# Designing a minibinder against the LeuA allosteric domain

The target is a bacterial protein containing the allosteric (dimerisation) domain of 2-isopropylmalate synthase, LeuA.

Target sequence: MEASGGGPVDASFQAIEKAINSGSHLLLYSVNNITSGTDAQGEVTVRLEKDGLIVNGQGADTDIVIASAMAYINALNKLMTSMERQHPQV

The starting design is an 80-residue minibinder: SEEDEVYELVVPTPDGEVVIRFRPSENVIEIEGRGAGPYDYAFFAYAPDDRDPEEVKEKLRRFKEMLEEVVEIIEEARRR

Folding the sequences together gives this model.
Amino acid sequence: MEASGGGPVDASFQAIEKAINSGSHLLLYSVNNITSGTDAQGEVTVRLEKDGLIVNGQGADTDIVIASAMAYINALNKLMTSMERQHPQV
Amino acid sequence: SEEDEVYELVVPTPDGEVVIRFRPSENVIEIEGRGAGPYDYAFFAYAPDDRDPEEVKEKLRRFKEMLEEVVEIIEEARRR
Repeated sequence: MEASGGGPVDASFQAIEKAINSGSHLLLYSVNNITSGTDAQGEVTVRLEKDGLIVNGQGADTDIVIASAMAYINALNKLMTSMERQHPQV
Repeated sequence: SEEDEVYELVVPTPDGEVVIRFRPSENVIEIEGRGAGPYDYAFFAYAPDDRDPEEVKEKLRRFKEMLEEVVEIIEEARRR
């Protein structure tokens, strides 16, 4: 009962970041469901920021923990790709 | 030990690894992230909503592949 707040979703973000060490900050976590149901998918949006770059990632799955982790990874992919395009070429 | 199956996926990272485990008999997914230090890790477990073990395994394989793509990008960035 003491580990409230984000629960399994927050724990999944912490586990991934622990191993990747991206240095990004979570700005937004949002879940959108059309309708509750046994087979309904959750659509998750994660917004990450690092060094002034802001990106959104999205994931969808019937398991909200998996959908959230996918959205987080999707955002990381976009963030890292955007930072590569902004690296100075000297 | 007839129901001791553990489906395990490991994704190495520059600073450590992500270990994903699924225990069908217990209907439990475990995800562990290990960083650079000996106590630098985070771990959690939860019960998946999907009751079909093969569907759970397939979702975890997809998750692993997505994570591997991010790791490759990070590794390339760090080489520069």

The site is mostly helical, with nonpolar target residues such as A15, V65, M70 and I73 alongside polar K18, D61, D63 and N77. All structures and binding effects described here come from computer prediction, and none from experiment. Each mutant is made from the best design so far, the incumbent, and compared with it.

## 1. Y46→S

Binder Y46, on strand 4, hydrogen-bonds to target D63 and rests against D63 and V65. What does serine do here?

Result: The mutant scores far below the incumbent, with no reliable pose. Serine is probably too short to replace the ring's contacts.

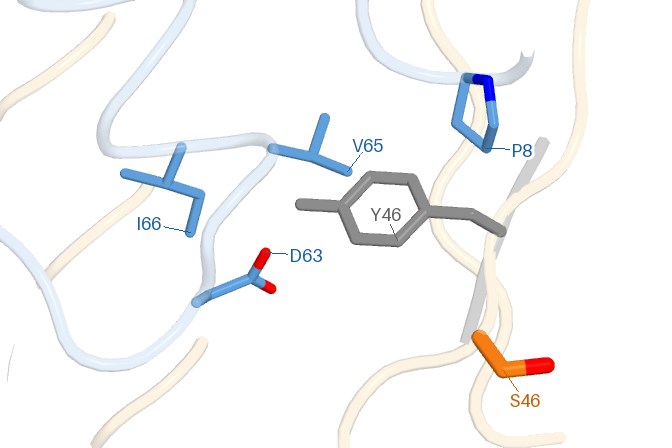
Y46→S overlaid on the earlier pose, with the old side chain gray, the new one orange, and target P8, D63, V65 and I66 blue. Only one of the repeated predictions is pictured each time, with dashes for its possible hydrogen bonds; only those that persist from model to model count as bonds in the text.

## 2. G33→L

Binder G33, on strand 3, grazes target A15, K18 and A19. How does leucine compare?

Result: The modelled interface deteriorates sharply, and the binder's placement becomes uncertain. There seems to be little room for a side chain against this target helix.

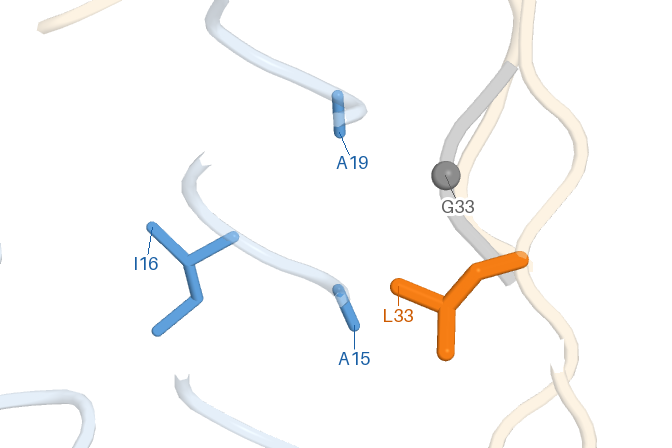
G33→L beside target A15, I16 and A19.

## 3. L67→V

On the binder's helix, L67 lies against target I73. What happens with valine?

Result: The mutation is expected to hurt, and no dependable pose emerges. Valine's shorter reach or lower helix propensity may be responsible.

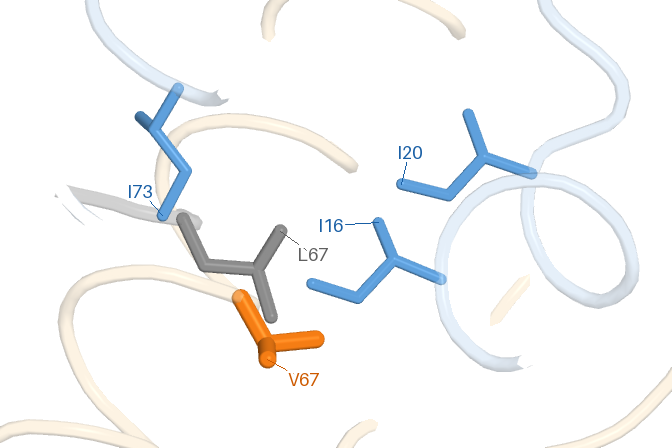
L67→V with target I16, I20 and I73.

## 4. F44→Y

Binder F44, on strand 4, sits among target P8, A11, S12, A15 and V65. What does adding a hydroxyl do?

Result: Tyrosine underperforms in silico, leaving the pose unresolved. This largely nonpolar pocket probably offers the hydroxyl too little space or no suitable partner.

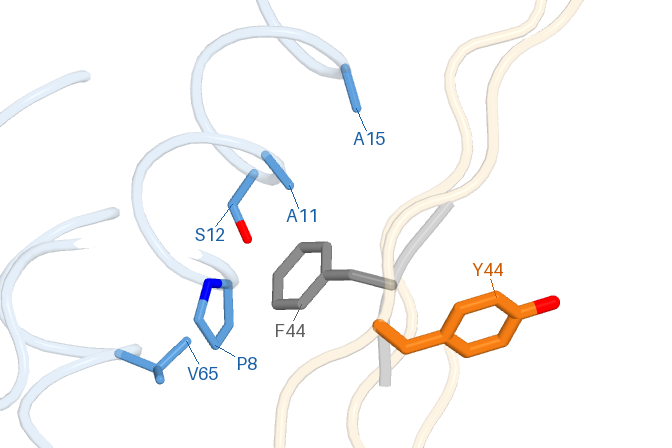
F44→Y among target P8, A11, S12, A15 and V65.

## 5. D40→K

Binder loop residue D40 forms a salt bridge with target K18. What follows from reversing its charge?

Result: Lysine is computed to be strongly unfavorable, and the binder cannot be placed reliably. Repulsion from K18 likely replaces the attraction.

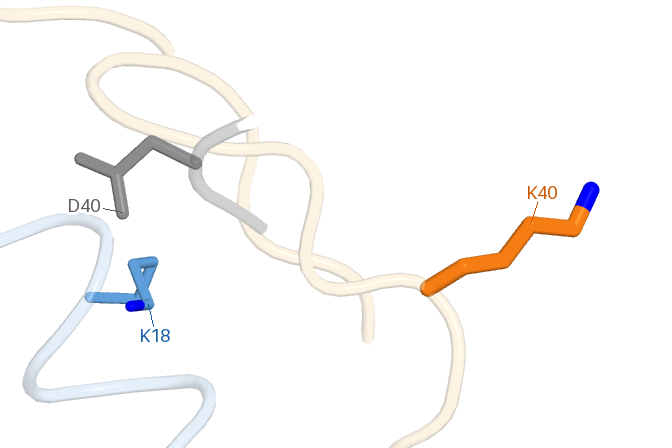
D40→K overlaid on the earlier pose, with target K18.

## 6. P48→D

P48, in a binder loop, brushes target D63. How does aspartate fare?

Result: It scores below the incumbent, without a trustworthy pose. Proline's rigidity may help shape the loop, and aspartate could also repel D63.

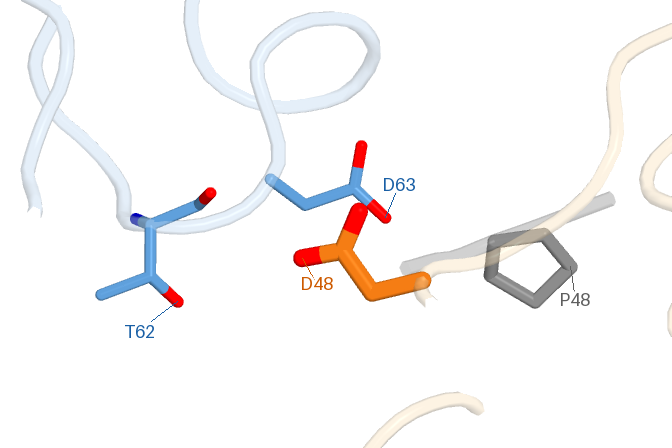
P48→D near target T62 and D63.

## 7. R62→L

R62, on the binder's helix, leans on target M70. What is the effect of leucine?

Result: The mutant underperforms in silico, and its docking is uncertain. Arginine may suit this spot because its long chain can cover methionine while its charged tip stays in water.

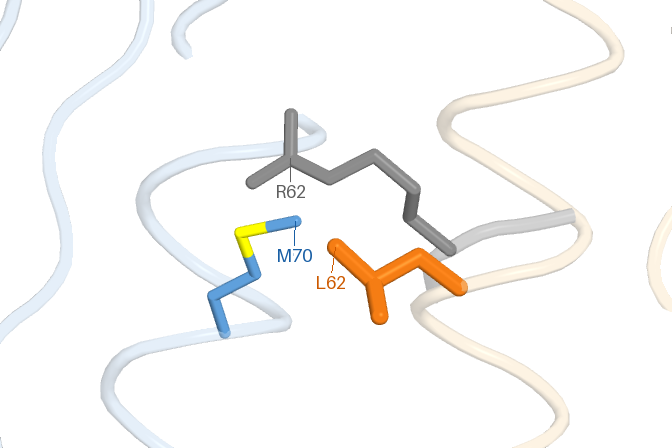
R62→L beside target M70.

## 8. I73→N

The binder's own I73, on its helix, contacts target M80. What does asparagine change?

Result: The modelled interface improves, and this mutant becomes the incumbent. N73 keeps the M80 contact and hydrogen-bonds to target N77, while binder F63 gains contact with target M70. The amide's pairing with a polar neighbor, impossible for isoleucine, plausibly explains the gain.

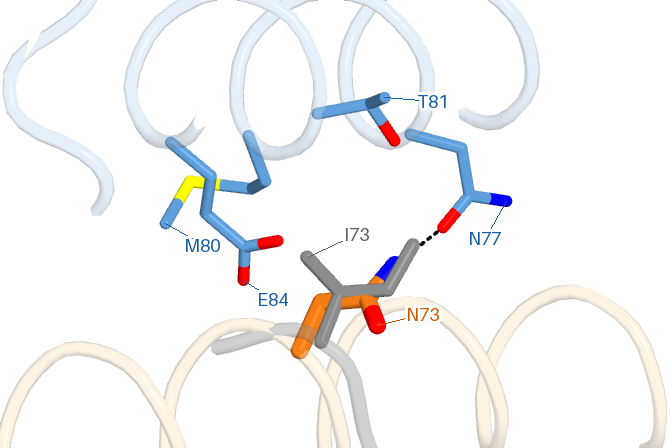
I73→N with target N77, M80, T81 and E84.

## 9. P48→K

Binder P48 makes only glancing contact with target D63. How does lysine fare in this loop?

Result: The mutation is computed to be unfavorable. K48 touches target T62 and makes a backbone hydrogen bond with D63. Binder I29 and F43 also gain contacts, but binder A42 loses target A15, and binder F44 loses target A11 and S12. As with aspartate, removing proline may alter the loop and the seating of the adjoining strand.

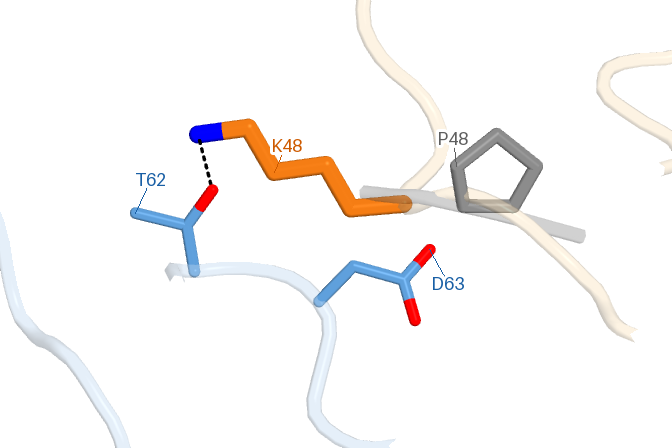
P48→K near target T62 and D63, with the old binder overlaid on the new pose.

## 10. D15→P

Binder loop residue D15 touches and hydrogen-bonds to target N21. What happens with proline?

Result: The mutant scores about level with the incumbent and is not kept. P15 has no persistent target contact, while binder G35 gains a backbone hydrogen bond with target K18. The N21 bond may be dispensable, or its loss may be offset.

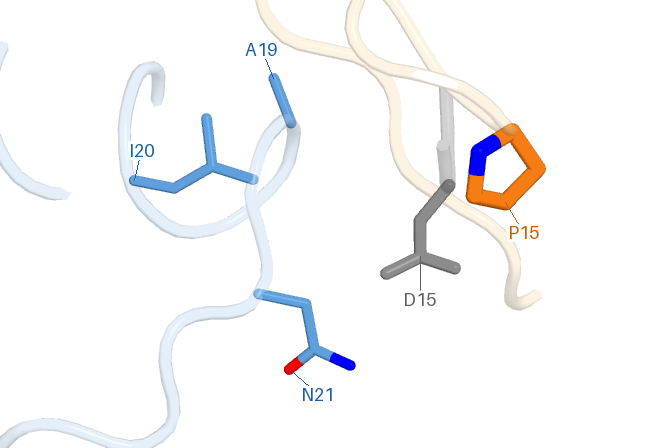
D15→P near target A19, I20 and N21.

## 11. G33→V

In the incumbent, binder G33 lightly touches target A15 and K18. What does valine do?

Result: Valine is expected to hurt. It fits against target A15 and A19, and binder V70 reaches target I20, but binder D15, F44 and K59 lose their respective links to target N21, V65 and I66. As with leucine, added bulk probably wedges the surfaces apart.

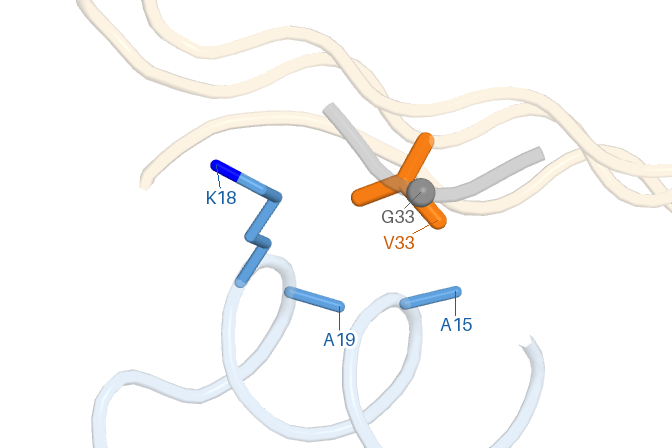
G33→V beside target A15, K18 and A19.

## 12. Y46→N

Binder Y46 covers target D63 and V65 and hydrogen-bonds to D63. How does asparagine compare?

Result: The mutant underperforms badly in silico, with no settled pose. Together with serine, this suggests that a polar group needs the ring's reach and packing surface to be useful here.

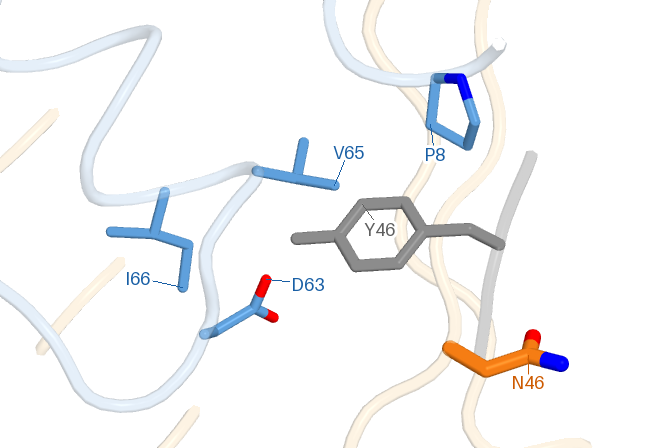
Y46→N overlaid on the earlier pose, with target P8, D63, V65 and I66.

## 13. V71→W

V71, on the binder's helix, just reaches target I20. What is the effect of tryptophan?

Result: The modelled interface deteriorates severely, and no clear arrangement is predicted. The large indole may crowd the target or the binder's own core.

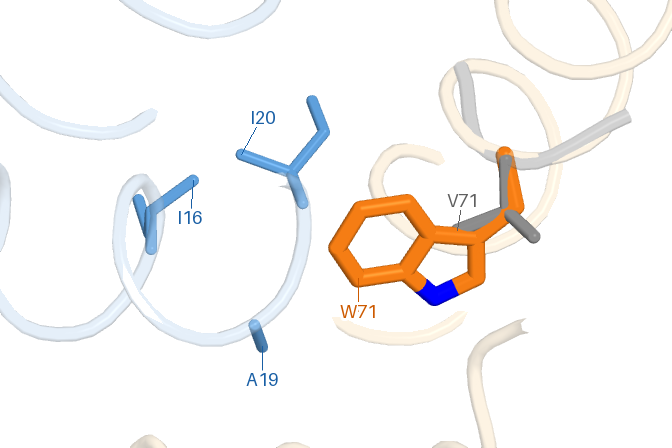
V71→W with target I16, A19 and I20.

## 14. I31→Y

Binder I31, on strand 3, skims target A15. What does tyrosine change?

Result: This mutant scores below the incumbent. Y31 finds no lasting target contact, and the losses include binder Y46's hydrogen bond to target D63. Binder D49 gains a backbone hydrogen bond with D63 but brings like charges together, while binder R80 forms a salt bridge with target E84. The larger ring seems to shift the overall fit.

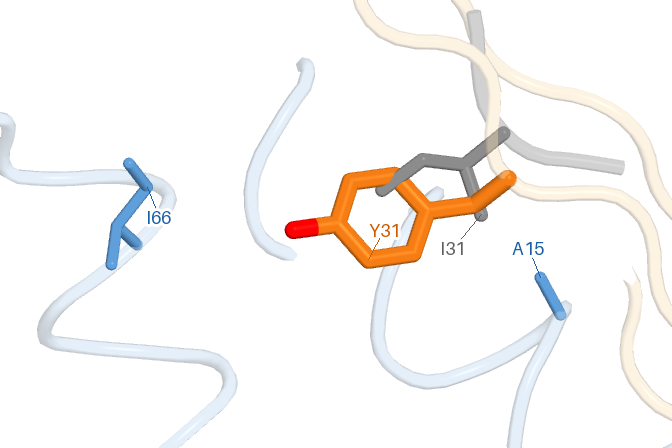
I31→Y near target A15 and I66.

## 15. F63→L

F63, on the binder's helix, nestles against target I16, A69, M70 and I73. How does leucine fare?

Result: It outperforms the incumbent in silico and is carried forward with N73. L63 retains only A69 and M70, and target I20 now meets binder V70 in place of L67. A smaller hydrophobic side chain may let the helix settle more comfortably, though the contacts alone do not establish this.

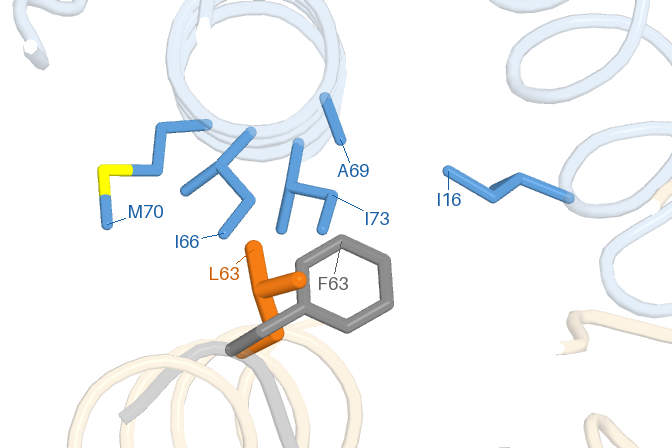
F63→L among target I16, I66, A69, M70 and I73.

## 16. D15→N

Binder D15 now only grazes target A19 and N21. What follows from replacing its acid with an amide?

Result: Asparagine is computed to be highly unfavorable. N15 contacts both residues and forms a backbone hydrogen bond with A19, while binder G35 and G37 lose their hydrogen bonds to target K18. Proline also removed the charge, without a penalty in an earlier incumbent, so the cause of this large drop is unclear.

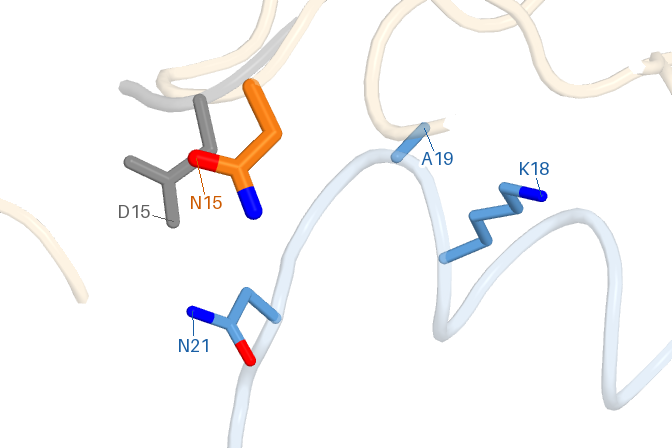
D15→N near target K18, A19 and N21.

## 17. G37→Y

Binder loop residue G37 hydrogen-bonds through its backbone to target K18. What happens with tyrosine?

Result: The mutant scores above the incumbent and replaces it. Y37 has no consistent target contact, and binder G35, P38 and Y39 lose their respective links to target K18, E17 and Q14. However, binder D40 regains its salt bridge with K18. Replacing flexible glycine may favor a loop shape that permits this pairing.

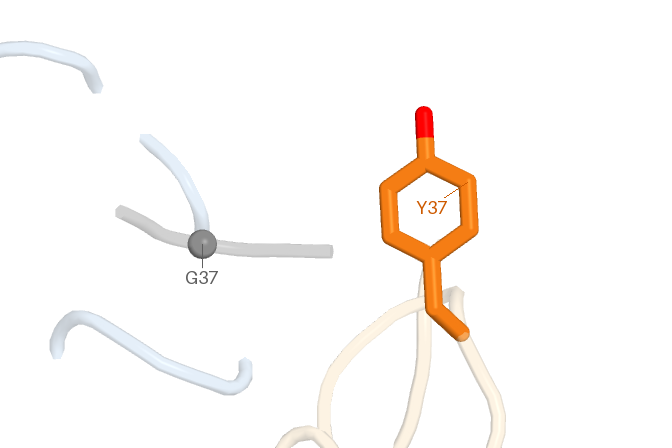
G37→Y with the old binder overlaid on the new pose and no target residue near enough to draw.

## What does this target want from a binder?

The best design combines I73→N, F63→L and G37→Y. It scores far above the start, and its interface is predicted with confidence.

Final sequence: SEEDEVYELVVPTPDGEVVIRFRPSENVIEIEGRGAYPYDYAFFAYAPDDRDPEEVKEKLRRLKEMLEEVVENIEEARRR

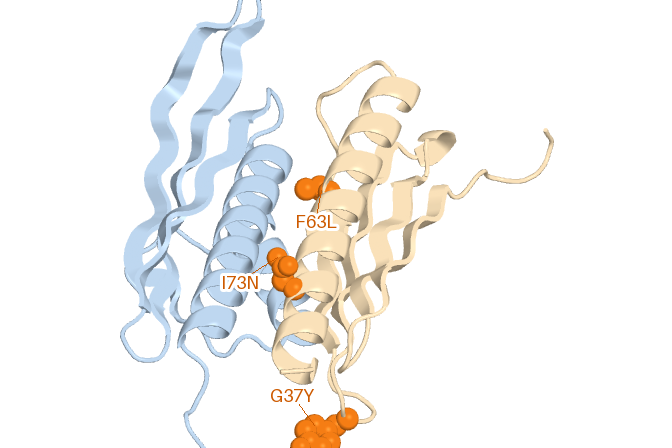
The final complex, with the target pale blue, the binder pale orange and the mutated side chains as orange spheres.

On the binder's strand 4, the predictions favor aromatic side chains: F44 in the pocket around target P8, A11 and V65, and Y46 reaching target D63. Along the binder's helix, they favor medium-sized nonpolar residues, L63 against target A69 and M70 and L67 against target I73, flanked by long R62 and polar N73. In the final model, N73 hydrogen-bonds to target N77 and T81.

Complementary charges complete the interface. Binder D40 pairs with target K18, and binder K59, which was never varied, pairs with target D61. In the binder's loops, P48 and Y37 are preferred, probably for their effects on shape.

The predictions disfavor extra bulk at binder positions 31, 33 and 71, small polar residues at 46, tyrosine at 44, lysine at 40 and asparagine at 15.